The target is a metallo-beta-lactamase domain-containing protein from Mesangiospermae, possibly just one domain of it.

Target sequence: QVIPLPVWHGQGYRSLGFRFGDICYISDVSDIPDETYKLLEDCQLLILDALRPDRSSSTHFGLPRALEEVRKIKPKRTLFTG

Starting minibinder: QSLLELLRSSSSNREKLKKILEEAAEKMGYRVEIGDLGEAVEINENGEPVIVEDFIDKFAEMIKKFLKSQ

Structure prediction before any mutation:
Amino acid sequence: QVIPLPVWHGQGYRSLGFRFGDICYISDVSDIPDETYKLLEDCQLLILDALRPDRSSSTHFGLPRALEEVRKIKPKRTLFTG
Amino acid sequence: QSLLELLRSSSSNREKLKKILEEAAEKMGYRVEIGDLGEAVEINENGEPVIVEDFIDKFAEMIKKFLKSQ
Repeated sequence: QVIPLPVWHGQGYRSLGFRFGDICYISDVSDIPDETYKLLEDCQLLILDALRPDRSSSTHFGLPRALEEVRKIKPKRTLFTG
Repeated sequence: QSLLELLRSSSSNREKLKKILEEAAEKMGYRVEIGDLGEAVEINENGEPVIVEDFIDKFAEMIKKFLKSQ
């Protein structure tokens, strides 16, 4: 079963990541709600949007924020997109 | 399963992935538009970004294996 991962994409706008077993794909993300981290437990491969190398925008993570999320989620492997 | 049927199409792997993600979202009551699936990088042991060769094809294959195991 594919599991939806609710995330925020800018102020007041919602988007979805997707979990396929041990693989989590999160794109178009500006913030991750606290309850969504429970759905990210035991993630083996995290594919995470990191649009800018130096900073986040109002609608997307930049690399520094994406790295903070990786430290929190602790996947075995991470791929950055963007 | 409609997701597996999308994998059987003659469309490119990029298009298959976009449709699979959109269909999965619709099953959960969301309408989303999946943007272009671009390149991915992995940070190596030296802290350097390395482009993941054939990312789209690799991602499609991972999802295919998952859907077949259901």

Nothing here was measured: all structures and effects on binding are computed.

## A40M and F66Y

Do the binder substitutions A40M and F66Y leave predicted binding better or worse? Far worse. Loop residue A40 only grazes the target, whereas methionine reaches the target's I47, L79 and T81. In helix 3, Y66 keeps phenylalanine's contacts and adds a hydrogen bond to the target's Q1 backbone. However, binder V41 and F55 lose packing against the target's F80 and T81 respectively, perhaps crowded by methionine.

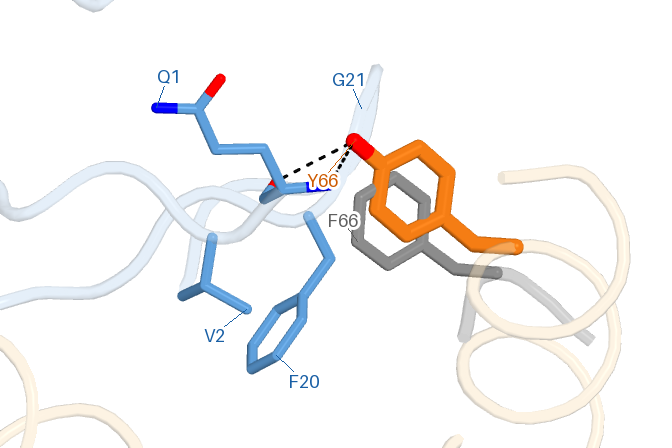
F66Y beside target Q1, V2, F20 and G21, with the old side chain gray, the new orange and the target blue. Dashes in these pictures mark polar contacts in a single prediction; the discussion ignores those that don't recur across predictions.

## E42P and I63L

If we make E42P and I63L, do we lose predicted affinity? Yes, heavily, and the binder cannot be placed reliably. Its strand residue E42 had formed a salt bridge with target R77, while I63 in helix 3 touched target F20. Proline removes the charge and suits strands poorly, a plausible cause.

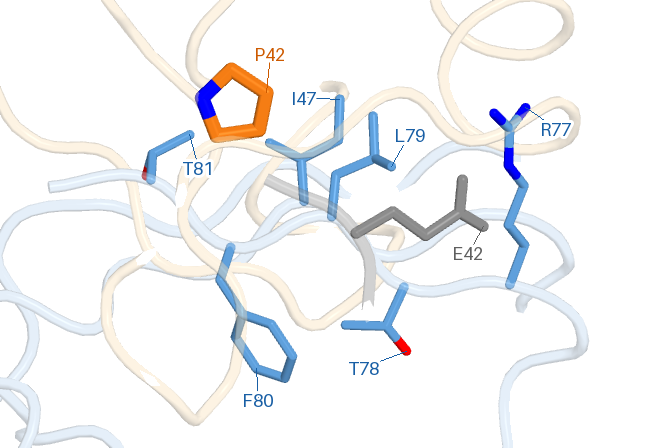
E42P, overlaid on the earlier pose, near target R77, L79 and F80.

## A25V and F66Y

How do A25V and F66Y rate for predicted binding? Harmful, most likely. Valine in helix 2 keeps alanine's contact with target F18, but neighboring binder A24 loses its own. Y66 again hydrogen-bonds to the target's Q1 backbone, without rescuing the variant.

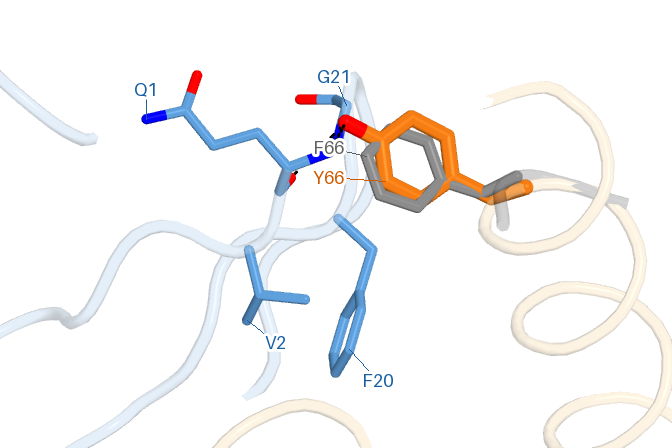
F66Y beside target Q1, F20 and G21.

## A40S and F66I

Is modelled binding better or worse with A40S and F66I? Much worse, with no dependable placement. Serine makes a marginal loop position polar, and isoleucine removes the ring that lay against the target's Q1, F20 and G21. Losing that flat surface may matter more.

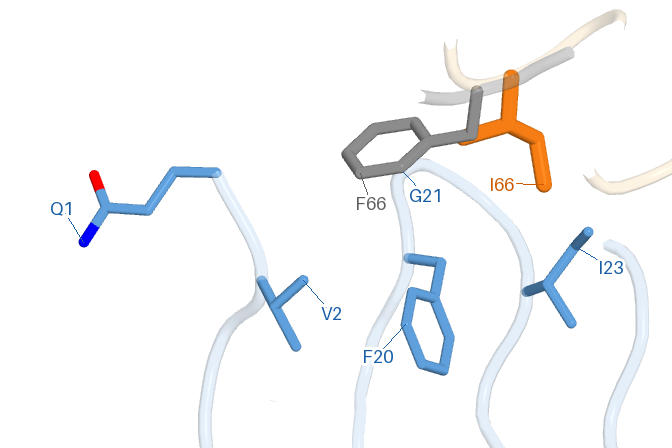
F66I, overlaid on the earlier pose, near target Q1, F20 and G21.

## V52L and Q70K

Do V52L and Q70K cost predicted affinity? Yes, a great deal. Loop residue 52 still touches target L79, but lysine at the binder's end loses glutamine's hydrogen bond to the target's Q1 backbone. Binder V41 also stops packing against target F80. Either loss could contribute.

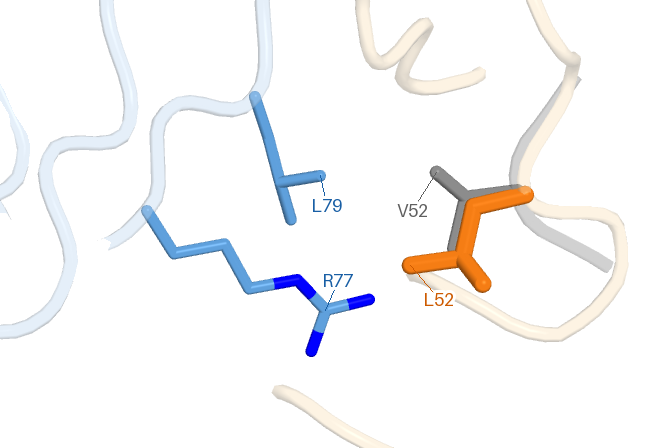
V52L beside target R77 and L79.

## F55W and I63M

How should we rate F55W and I63M? Probably harmful to modelled binding. Both helix 3 positions keep their target partners: I47, L79 and T81 for tryptophan, F20 for methionine. But binder K58 now approaches target R77, where like charges may repel, and binder A24 loses target V2.

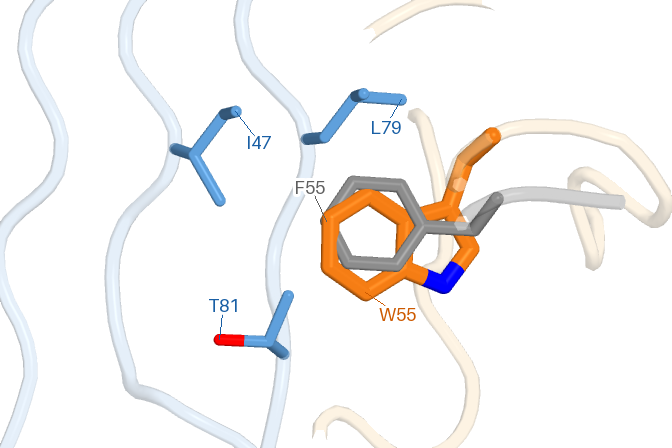
F55W beside target I47, L79 and T81.

## F59K and I63R

Do F59K and I63R strengthen or weaken predicted binding? They weaken it greatly. In helix 3, F59 had rested on the target's Y25 and I47, and I63 on its F20. Neither replacement holds a lasting contact, and the binder adopts another pose, probably because burying charges on this oily surface is costly.

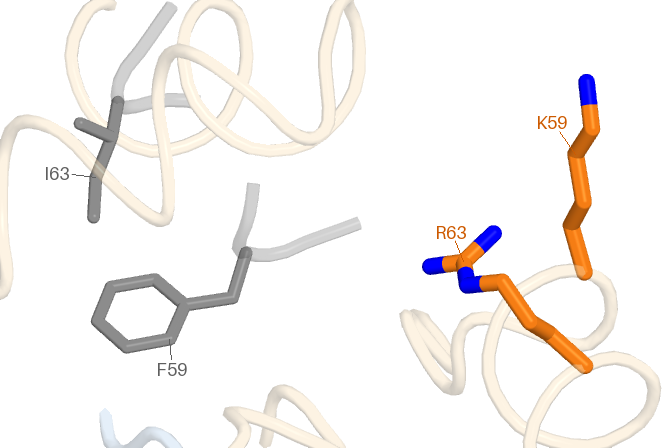
F59K and I63R, with the old binder overlaid on the new pose and no target residue near enough to draw.

## E39D and F66L

If we make E39D and F66L, does expected affinity fall? Yes, sharply, and the pose becomes uncertain. Loop residue E39 only skimmed the target's F80, T81 and G82, whereas F66 sat firmly against its F20. As with isoleucine, hydrophobicity without a ring may not suffice at 66.

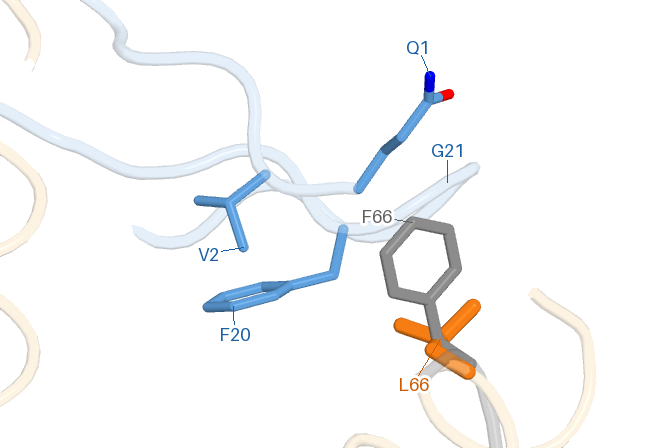
F66L near target Q1, F20 and G21.

## M28S and F59M

How do M28S and F59M rate? Likely harmful to predicted binding. Serine in helix 2 still touches target P4, methionine still meets target Y25 and I47, and binder I20 gains target F20. These contacts do not explain the decline, though smaller or more flexible side chains may fit less snugly.

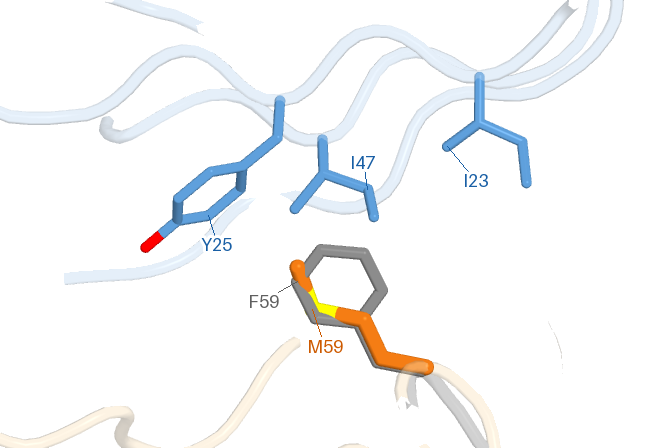
F59M beside target I23, Y25 and I47.

## A24L and Y30Q

Is predicted binding better or worse with A24L and Y30Q? Better, so both carry forward into the best design so far. In helix 2, leucine keeps alanine's contacts with target V2 and F18 and extends to F20. Loop residue Q30 retains tyrosine's contact with target L16, which binder M28 now also reaches, while binder A25 loosens from target F18. Fuller hydrophobic packing may explain the gain, but neither substitution appears alone.

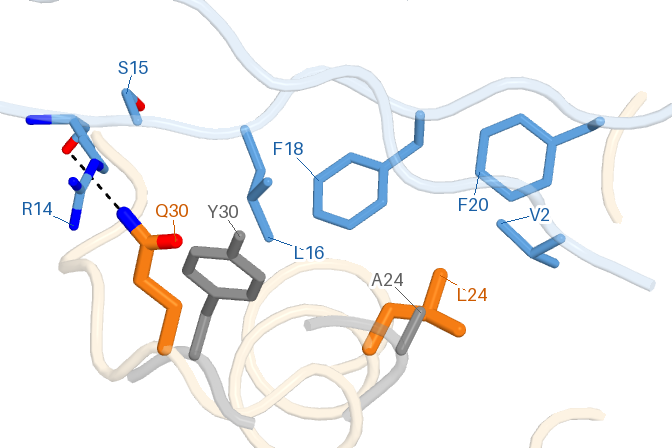
A24L and Y30Q beside target V2, L16, F18 and F20.

## E42Q and I63F

Do we lose predicted affinity with E42Q and I63F? Yes, severely, and no reliable pose emerges. Glutamine resembles glutamate in shape but cannot form the salt bridge to target R77. Phenylalanine may also be too bulky where isoleucine met target F20.

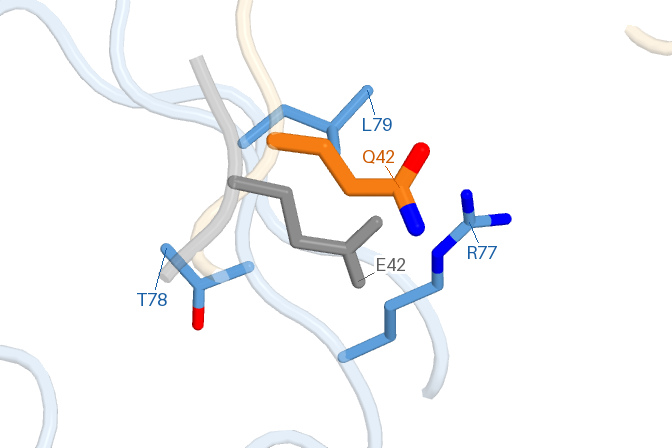
E42Q, overlaid on the earlier pose, near target R77, T78 and L79.

## E33M and F59P

How do E33M and F59P rate for modelled binding? Very harmful, most likely, with the binder's placement unresolved. Loop residue E33 had only brushed target D28. Proline is the likelier cause, since it removes the ring facing target Y25 and I47 and probably disrupts helix 3.

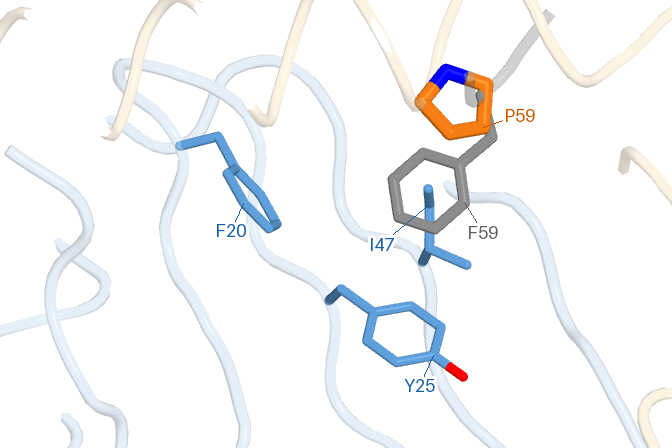
F59P, overlaid on the earlier pose, near target F20, Y25 and I47.

## A25K and F66H

Do A25K and F66H leave expected binding better or worse? Worse. Unlike the marginal alanine, K25 lies against target F18 and forms a salt bridge with target D28, and binder A40 gains target L79. H66 keeps target F20 and hydrogen-bonds to the Q1 backbone, but gives up packing against Q1 and G21, while binder M28 loses target V2. The polar gains may not repay the lost packing.

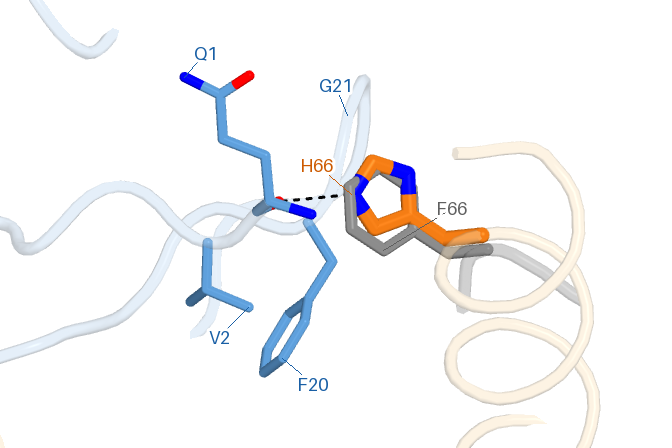
F66H beside target Q1, F20 and G21.

## L24M and M28N

If we make L24M and M28N, does predicted affinity drop? No, it stays about equal, and neither is kept. M24 holds target V2 and F18 but loses F20. N28 holds target P4 and L16 but loses V2 and F18, and binder L21 also leaves F18. This part of helix 2 seems tolerant.

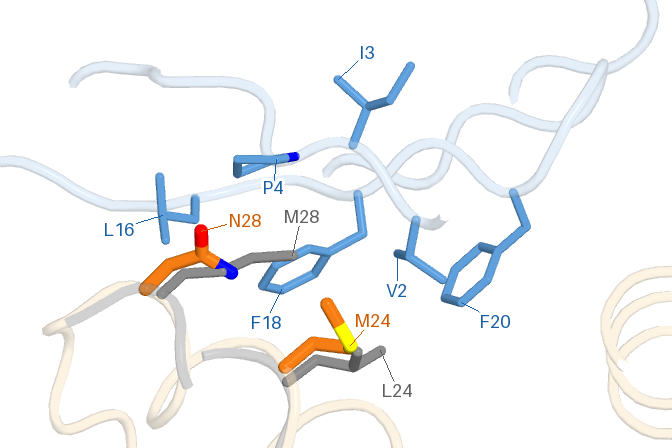
M28N and L24M beside target V2, P4, L16, F18 and F20.

## V41I and F55L

How should we rate V41I and F55L? Very harmful to predicted binding, with no trustworthy pose. Binder V41 had made a backbone-to-backbone hydrogen bond with target F80, which isoleucine could in principle keep. Suspicion therefore leans toward leucine, which may underfill the space F55 occupied against target I47, L79 and T81.

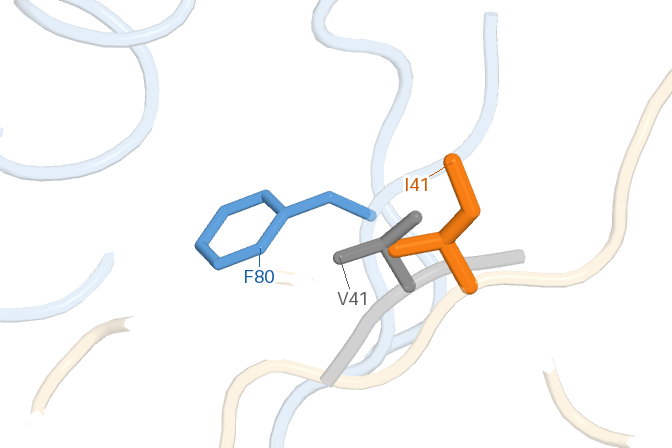
V41I, overlaid on the earlier pose, near target F80.

## F66Y and Q70R

Is modelled binding better or worse with F66Y and Q70R? Worse. Tyrosine keeps the ring's contacts and gains a hydrogen bond to the target's Q1 backbone, but arginine loses the one glutamine made there. Binder V52 also parts from target L79. The trade apparently does not pay.

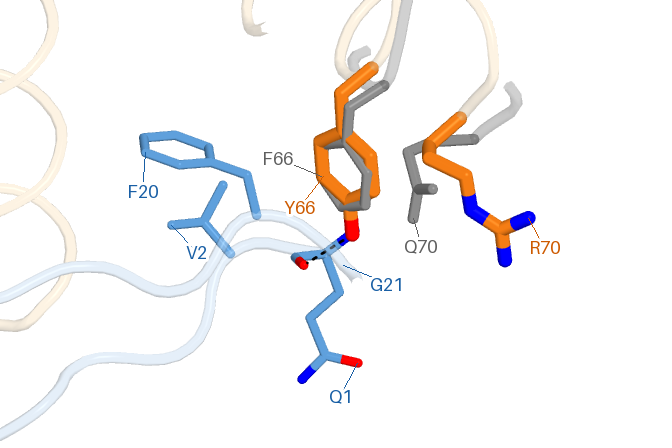
F66Y and Q70R beside target Q1, V2, F20 and G21.

## L21F and M28H

Do L21F and M28H cost predicted affinity? No, we gain it, and both join the best design so far. In helix 2, phenylalanine keeps leucine's contacts with target F18 and Y25 and adds F20. Histidine retains target P4 and L16 while releasing V2 and F18. A ring plausibly suits the target's aromatic cluster, though the two effects cannot be separated.

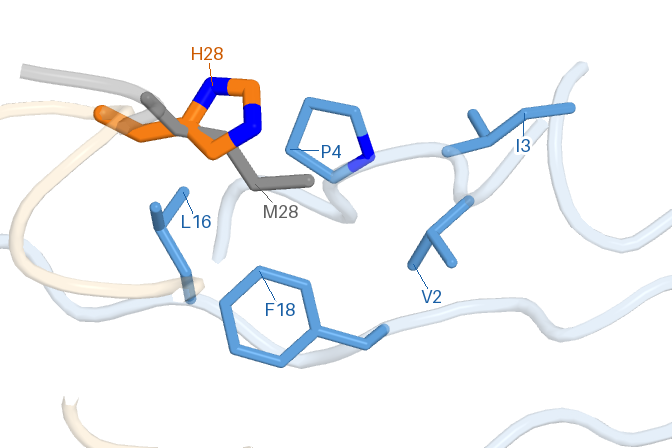
M28H beside target V2, P4, L16 and F18.

## F21L and A40W

How do F21L and A40W rate for predicted binding? Harmful, most likely. Back as leucine, residue 21 loses target F18 and F20, keeping Y25. Unlike alanine, W40 reaches target Y25, I47, L79 and T81, and both it and binder L37 hydrogen-bond to T81. Binder F59 gains target I23, but binder F55 exchanges target I47 and T81 for L45. Tryptophan may be displacing an existing anchor.

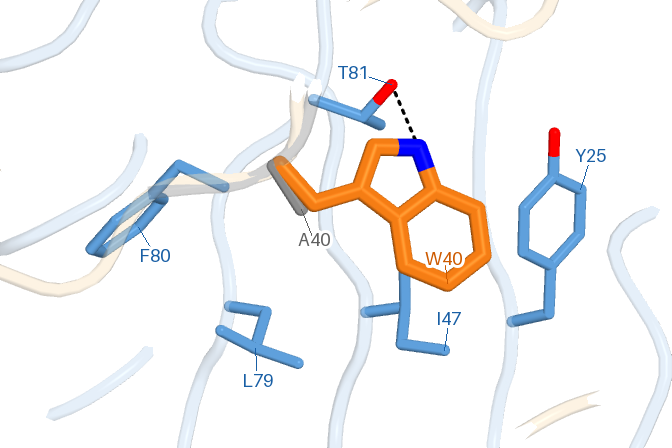
A40W beside target Y25, I47, L79 and T81.

## What the target wants

The best design overall carries L21F, A24L, M28H and Y30Q, and is predicted to bind better than the start, with a confidently modelled interface.

Final sequence: QSLLELLRSSSSNREKLKKIFEELAEKHGQRVEIGDLGEAVEINENGEPVIVEDFIDKFAEMIKKFLKSQ

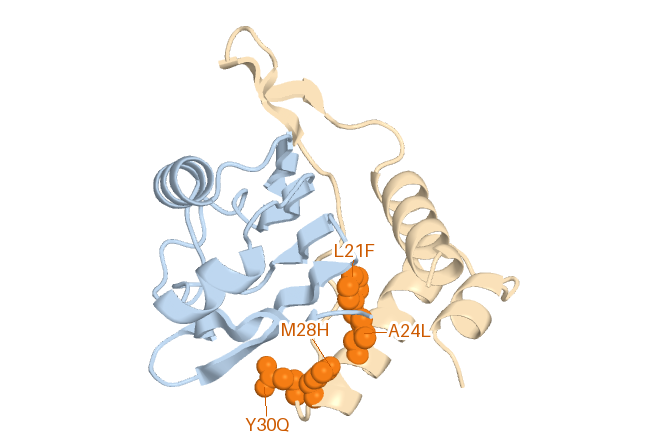
The final complex, with the target pale blue, the binder pale orange and side chains changed from the start as orange spheres.

Every substitution came paired, so lessons about single positions are inferences. The predictions favor covering the target's hydrophobic strands with two helices. In helix 2, they favor an aromatic residue at 21 against target F18, F20 and Y25, and a sizeable hydrophobic one at 24 against target V2, F18 and F20. Binder positions 28 and 30, near target P4 and L16, can be polar.

In helix 3, they favor phenylalanine at 55, 59 and 66 and isoleucine at 63, spanning the target from L79 and I47 to F20. Binder M62, never varied, covers target I23 and L45. The polar anchors to keep are binder V41's backbone bond to target F80, E42's salt bridge to target R77, and Q70's bond to the target's Q1 backbone.

The predictions argue against charges at binder positions 59 and 63, proline in its strand or helix 3, and bulk at 40, where added contacts coincide with F55 losing some of its own.